Client: The target is [Ribosomal protein bS18]-alanine N-acetyltransferase from Actinomycetota.

Target sequence: MMAQQVRPMRWWDIESVMAIEEPIFGATAWSAGQFWGELARANRVYVVIDDDEGVAAYAGVLIRPPTGDIQTIAVAPRARRRGMAAAMLDHLLAMAESAGCREVLLEVRADSDDAIALYQSHGFEVIARRSGYYGPGLDALIMRHGGSSREK

Starting minibinder: DEEYLRKKALEALSEFIKENPTIKVKRFKINFVPDDELNTITIIVGVETEDGEAPLLVEEVPAQR

Predicted structure:
Amino acid sequence: MMAQQVRPMRWWDIESVMAIEEPIFGATAWSAGQFWGELARANRVYVVIDDDEGVAAYAGVLIRPPTGDIQTIAVAPRARRRGMAAAMLDHLLAMAESAGCREVLLEVRADSDDAIALYQSHGFEVIARRSGYYGPGLDALIMRHGGSSREK
Amino acid sequence: DEEYLRKKALEALSEFIKENPTIKVKRFKINFVPDDELNTITIIVGVETEDGEAPLLVEEVPAQR
């Protein structure tokens, strides 16, 4: 059984998504309503990956050519290190490119070394830092796939 | 007013059913999503049919006192 098949997120997945979201993101977790709102709006692509126990991972991108914005990406702790985040990222980047995006952006906690390494391995580079974005002392990095680098 | 919002949601579902008389609805769920920037509430009805997920039924209304 290969659990790497990326499929569309459905509204009935949201309950399972919230069970993953809340423990991972704590105070910065999205609400169920935010996920409902994302599914209800055009120009978004939200996906999940299942394993033997149900929804194991999810991600979403906002597509507004020429720019895409990864809105969220997460993998349940039980399912990590199986390439699920990479599979979803590849899928969403392909969707954004197909829709006319020339770049894709994301925000990630500055202290999330594993996530940053994943994005860098997929061609993302840091272009900015936002102080206190997630709360006091909790900075975000803005990362970009595509386009030119800036001088340091 | 939650009663007003629920009535609007059920009207949307009723219209969906009337417009799709051969579709069998298995279950549905109603959600209200406020947008403080626009001062609106989005009414969202998820519908599962025998053939899978129907498109979400969506209506945006002004937030009311």

Consultant: All the structures and binding effects we discuss are computed predictions, not measurements.

Client: The binder's Gly46, on strand 2, only grazes the target's Trp11 and Trp36. Does the Gly46Ala variant bind less or more avidly than the starting design?

Consultant: Less avidly, by prediction, so the starting design remains the parent, the best design so far. The variant has no reliable bound pose. Possibly even a methyl group takes up room that the two tryptophans need.

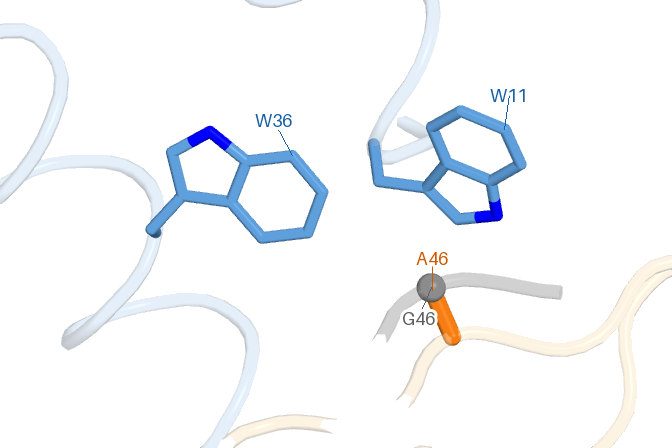
Gly46Ala with the target's Trp11 and Trp36, showing the old residue in gray, the new one in orange and target residues in blue. Here and below, any dashes link polar atoms that lie close in one sampled model; the description keeps to bonds found in a majority of the models.

Client: At that same lightly touching glycine, does Gly46Tyr damage the interface?

Consultant: Yes, predicted binding suffers badly, and Gly46 stays. No trustworthy pose emerges, but with both a small and a large side chain losing, I infer that this spot is best left open.

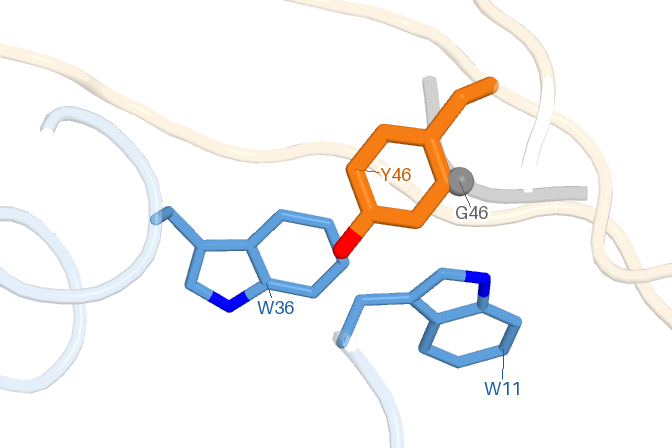
Gly46Tyr, overlaid on the parent's pose, with the target's Trp11 and Trp36.

Client: The binder's Asn31, on strand 1, rests against the target's Trp36. Is Asn31Leu bad news for binding?

Consultant: Yes, binding is expected to suffer, and the mutation is dropped. The variant's placement is uncertain, so contacts cannot explain the loss. A nonpolar group usually suits a tryptophan ring, which suggests the trouble may be leucine's shape.

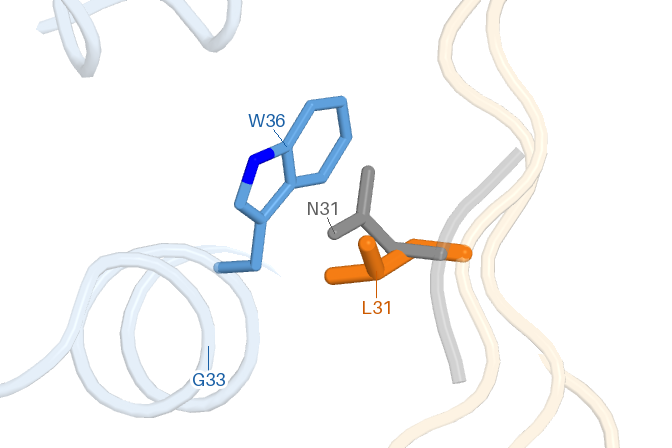
Asn31Leu with the target's Gly33 and Trp36.

Client: On strand 3, the binder's Glu53 touches the target's Arg10, Trp11 and Trp12, and forms a salt bridge with that arginine. Is the Glu53Leu variant worse at binding than the parent?

Consultant: Yes, it is predicted to be far worse, so Glu53 stays. There is no dependable pose to inspect. Leucine cannot pair with a positive charge, and giving up the salt bridge is a plausible cost in this parent.

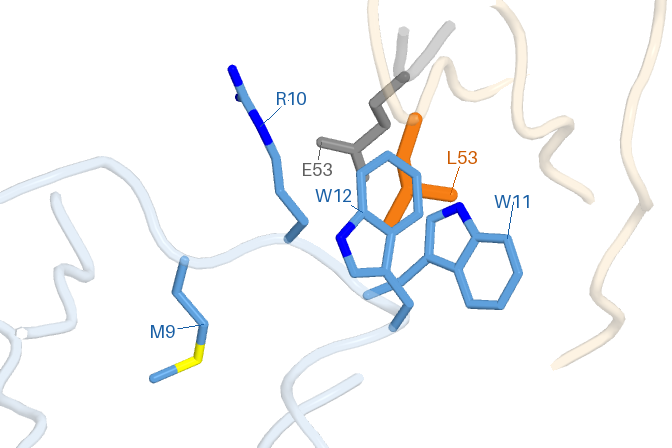
Glu53Leu, overlaid on the parent's pose, with the target's Met9, Arg10, Trp11 and Trp12.

Client: The binder's Ile44, on strand 2, sits against the target's Trp36 and Ala40. Does Ile44Trp bind less or more avidly than the parent?

Consultant: Less avidly in the predictions, and the parent stands. The binder no longer settles into a clear position. An indole ring may be too bulky for the space that isoleucine fills against the target's helix.

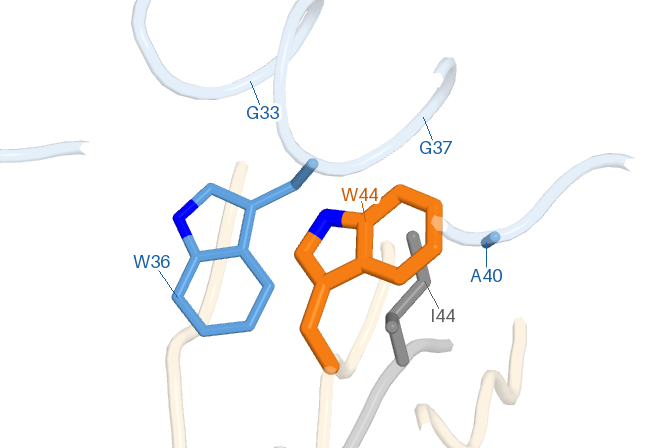
Ile44Trp with the target's Gly33, Trp36, Gly37 and Ala40.

Client: Further along strand 2, the binder's Val47 just brushes the target's Trp11. Can you tell me whether Val47Trp damages the interface?

Consultant: Yes, modelled binding suffers, so valine stays. Without a reliable pose, the cause is open. Valine branches at its beta carbon, a shape that favors strands, and tryptophan may give up that support for no useful contact.

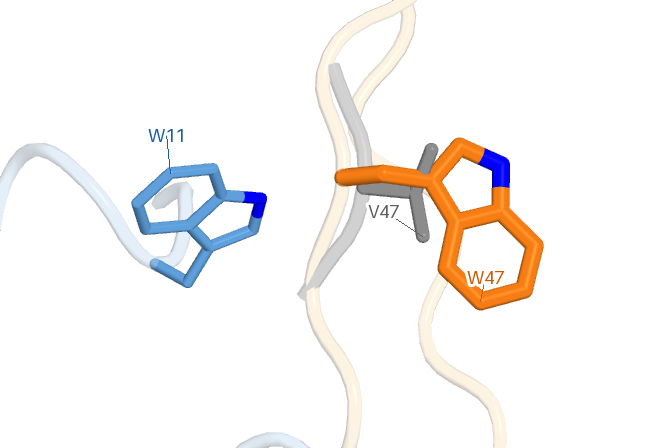
Val47Trp with the target's Trp11.

Client: Its neighbor on the binder, Glu48, lies against the target's Trp12. Is Glu48Arg bad news for binding?

Consultant: No, good news: predicted binding rises, and this variant becomes the parent. Arg48 reaches both Trp11 and Trp12 of the target. Elsewhere, the binder's Val47 gains a backbone hydrogen bond to the target's Trp11, and the binder's Ala54 now meets the target's Arg10 and Trp12. The binder's Glu53 loses contact with the target's Arg10 and Trp11, salt bridge included. Arginine's flat, positive tip suits aromatic rings, which may explain the gain, though the shifted contacts could also contribute.

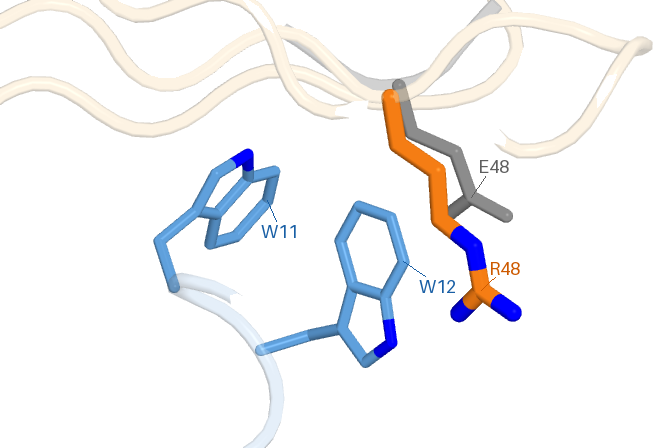
Glu48Arg with the target's Trp11 and Trp12.

Client: With the binder's Ala54, on strand 3, now against the target's Arg10 and Trp12, is the Ala54Gln variant worse at binding than the new parent?

Consultant: Yes, it is computed to be much worse, and Ala54 is kept. No convincing complex is predicted. Alanine probably allows a close approach that the longer, polar glutamine obstructs.

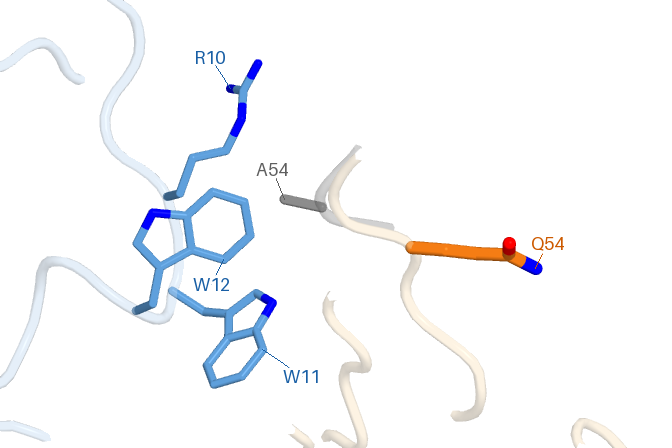
Ala54Gln with the target's Arg10, Trp11 and Trp12.

Client: The binder's Leu56, also on strand 3, contacts the target's Trp11, Leu39 and Ala40. Does Leu56Phe bind less or more avidly than the parent?

Consultant: Less avidly, as modelled, so leucine stays. Phenylalanine keeps those partners and adds the target's Trp36. However, the binder loses Val47's backbone hydrogen bond and Ala54's contacts, while its Glu53 regains the target's Arg10 and Trp11, along with the salt bridge. The larger ring seems to push the binder back toward its earlier arrangement, so a local gain in contact can carry a cost elsewhere.

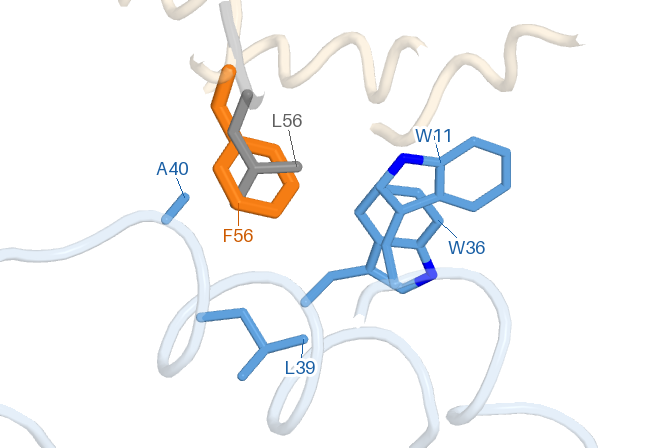
Leu56Phe with the target's Trp11, Trp36, Leu39 and Ala40.

Client: Next to it, the binder's Pro55 hardly reaches the target's Trp11. Does Pro55Phe damage the interface?

Consultant: No, it is predicted to benefit binding, and it joins Glu48Arg in the parent. Phe55 still only skims that tryptophan, but the binder's Leu56 gains contact with the target's Trp36. The effect is probably indirect: proline restricts the backbone and lacks an amide hydrogen, so replacing it may let strand 3 sit better.

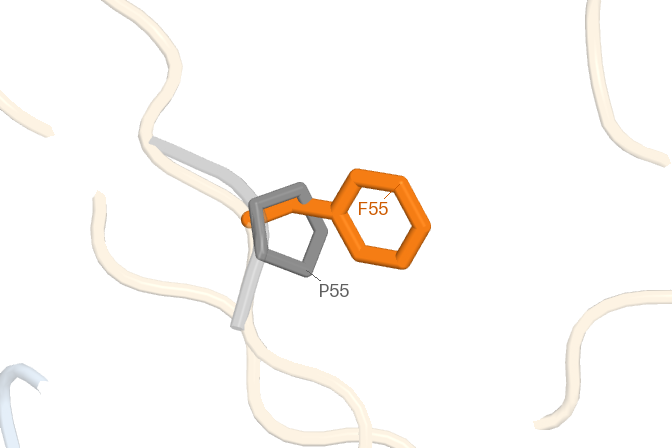
Pro55Phe, with no target residue close enough to be drawn.

Client: Given how lightly the binder's Phe55 touches the target's Trp11, is Phe55Trp bad news?

Consultant: No, it's neutral news: predicted binding is about the same, and the parent keeps Phe55. Tryptophan makes the same marginal contact. That fits the idea that removing proline matters more than which ring replaces it.

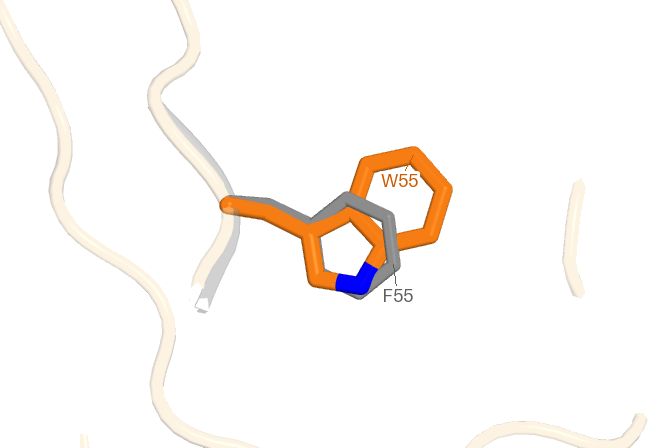
Phe55Trp, with no target residue near enough to be shown.

Client: The binder's Ile44 still rests on the target's Trp36 and Ala40. Is the Ile44Met variant worse at binding than the parent?

Consultant: Yes, the prediction is worse, and the parent is unchanged. Methionine holds both contacts and also reaches the target's Gly37, but the binder's Val58 loses touch with the target's Ala40. A longer, flexible chain may seat the strands less well than compact, branched isoleucine.

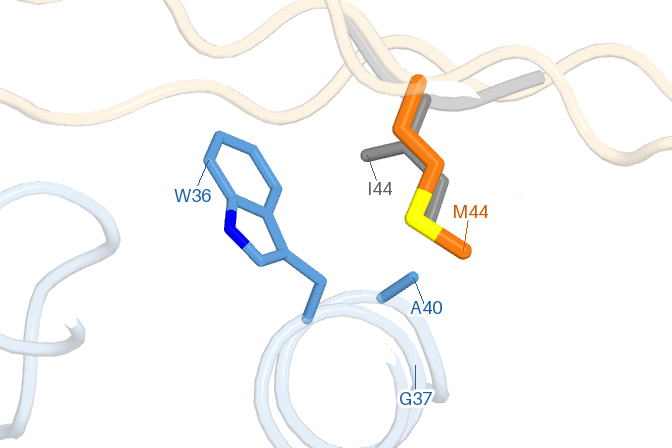
Ile44Met with the target's Trp36, Gly37 and Ala40.

Client: In this parent, the binder's Leu56 lies against the target's Trp11, Trp36 and Leu39. Does Leu56Arg bind less or more avidly?

Consultant: Far less avidly, according to the prediction, so Leu56 remains. The variant has no credible pose. Arginine would probably bury a charge in a nonpolar patch, and since phenylalanine also loses, both size and chemistry seem to matter here.

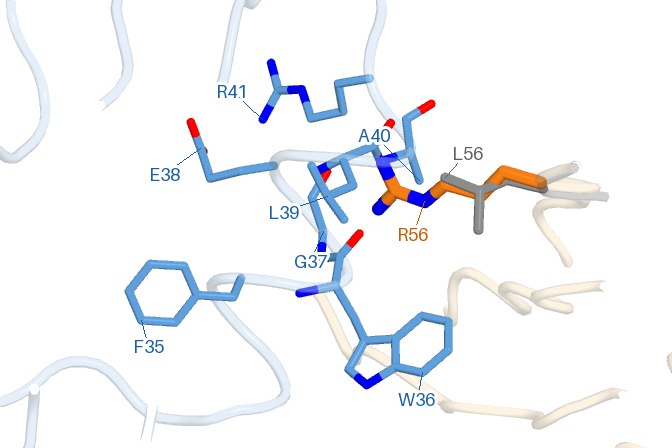
Leu56Arg, overlaid on the parent's pose, with the target's Phe35 through Arg41.

Client: On strand 1, the binder's Lys29 touches the target's Trp11 and Trp36. Would Lys29Tyr damage the interface?

Consultant: Yes, computed binding suffers, and lysine is retained. Tyrosine touches the same two tryptophans, so the contacts do not explain the difference. Lysine's flexible chain and positive charge may suit these rings better.

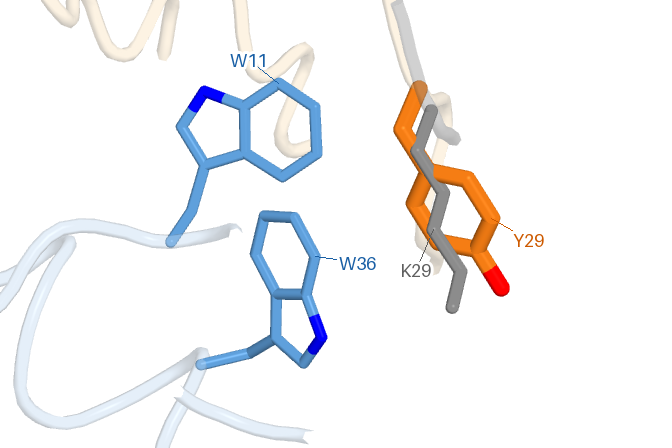
Lys29Tyr with the target's Trp11 and Trp36.

Client: What about Ile44Trp on the present parent, where the binder's Ile44 again meets the target's Trp36 and Ala40? Is that bad news?

Consultant: Yes, predicted binding falls sharply, and Ile44 stays. Once more the pose is unresolved. Tryptophan loses in two backgrounds and methionine loses too, which points to a need for isoleucine's particular shape.

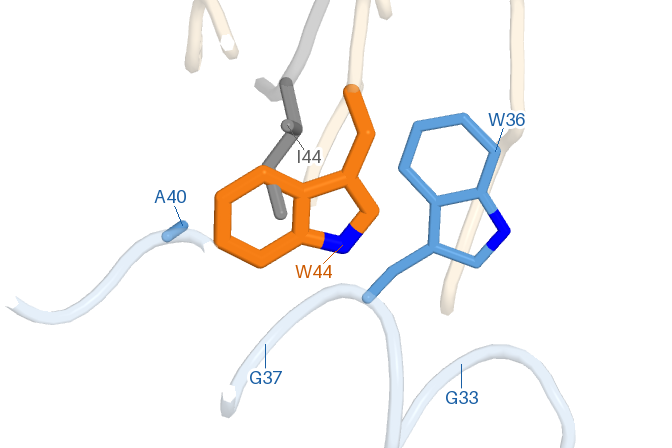
Ile44Trp with the target's Gly33, Trp36, Gly37 and Ala40.

Client: The binder's Asn31 still leans on the target's Trp36. Is the Asn31Val variant worse at binding than the parent?

Consultant: No, it is predicted to be better, and the mutation is kept. Val31 touches the same tryptophan, so no new partner accounts for the gain. Valine may steady the strand while offering the ring a compact nonpolar surface. Leucine's loss here suggests that being nonpolar is not enough, although that comparison involves a different parent.

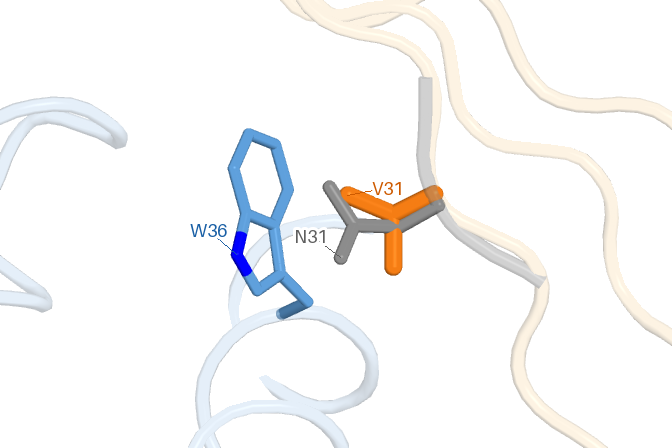
Asn31Val with the target's Trp36.

Client: Which design is best overall?

Consultant: The one carrying Asn31Val+Glu48Arg+Pro55Phe. It is predicted to bind far better than the starting design, and its interface is modelled with confidence.

Final sequence: DEEYLRKKALEALSEFIKENPTIKVKRFKIVFVPDDELNTITIIVGVRTEDGEAFLLVEEVPAQR

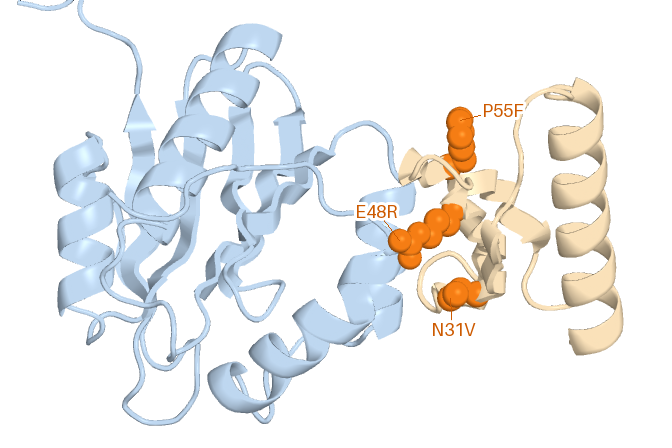
The final complex, with the target in pale blue, the binder in pale orange and the side chains of Asn31Val+Glu48Arg+Pro55Phe as orange spheres.

Client: So what does this target want from a binder?

Consultant: The predictions favor strands that fit closely around the target's helical Trp11, Trp12 and Trp36. Long, positive side chains appear to suit these rings: the binder's Arg27 meets Trp11, its Lys29 spans Trp11 and Trp36, and its Arg48 spans Trp11 and Trp12. The backbone of the binder's Val47 adds a hydrogen bond to the target's Trp11.

Along the target's stretch from Gly33 to Ala40, they favor modest, branched, nonpolar side chains, namely the binder's Val31, Ile44 and Leu56. Its Val33 and Val58 also make contact there, though like Arg27 they are never varied. Elsewhere on the binder, they favor keeping Gly46 and Ala54 small, and an aromatic residue over proline at position 55. Glutamate is preferred to leucine at 53, at least in the starting design.

The changes they disfavor are extra bulk at binder positions 44, 46, 47, 54 and 56, methionine at 44, arginine at 56, tyrosine at 29 and leucine at 31. A side chain that touches more of the target can still lower predicted binding, so check what happens to the contacts around it.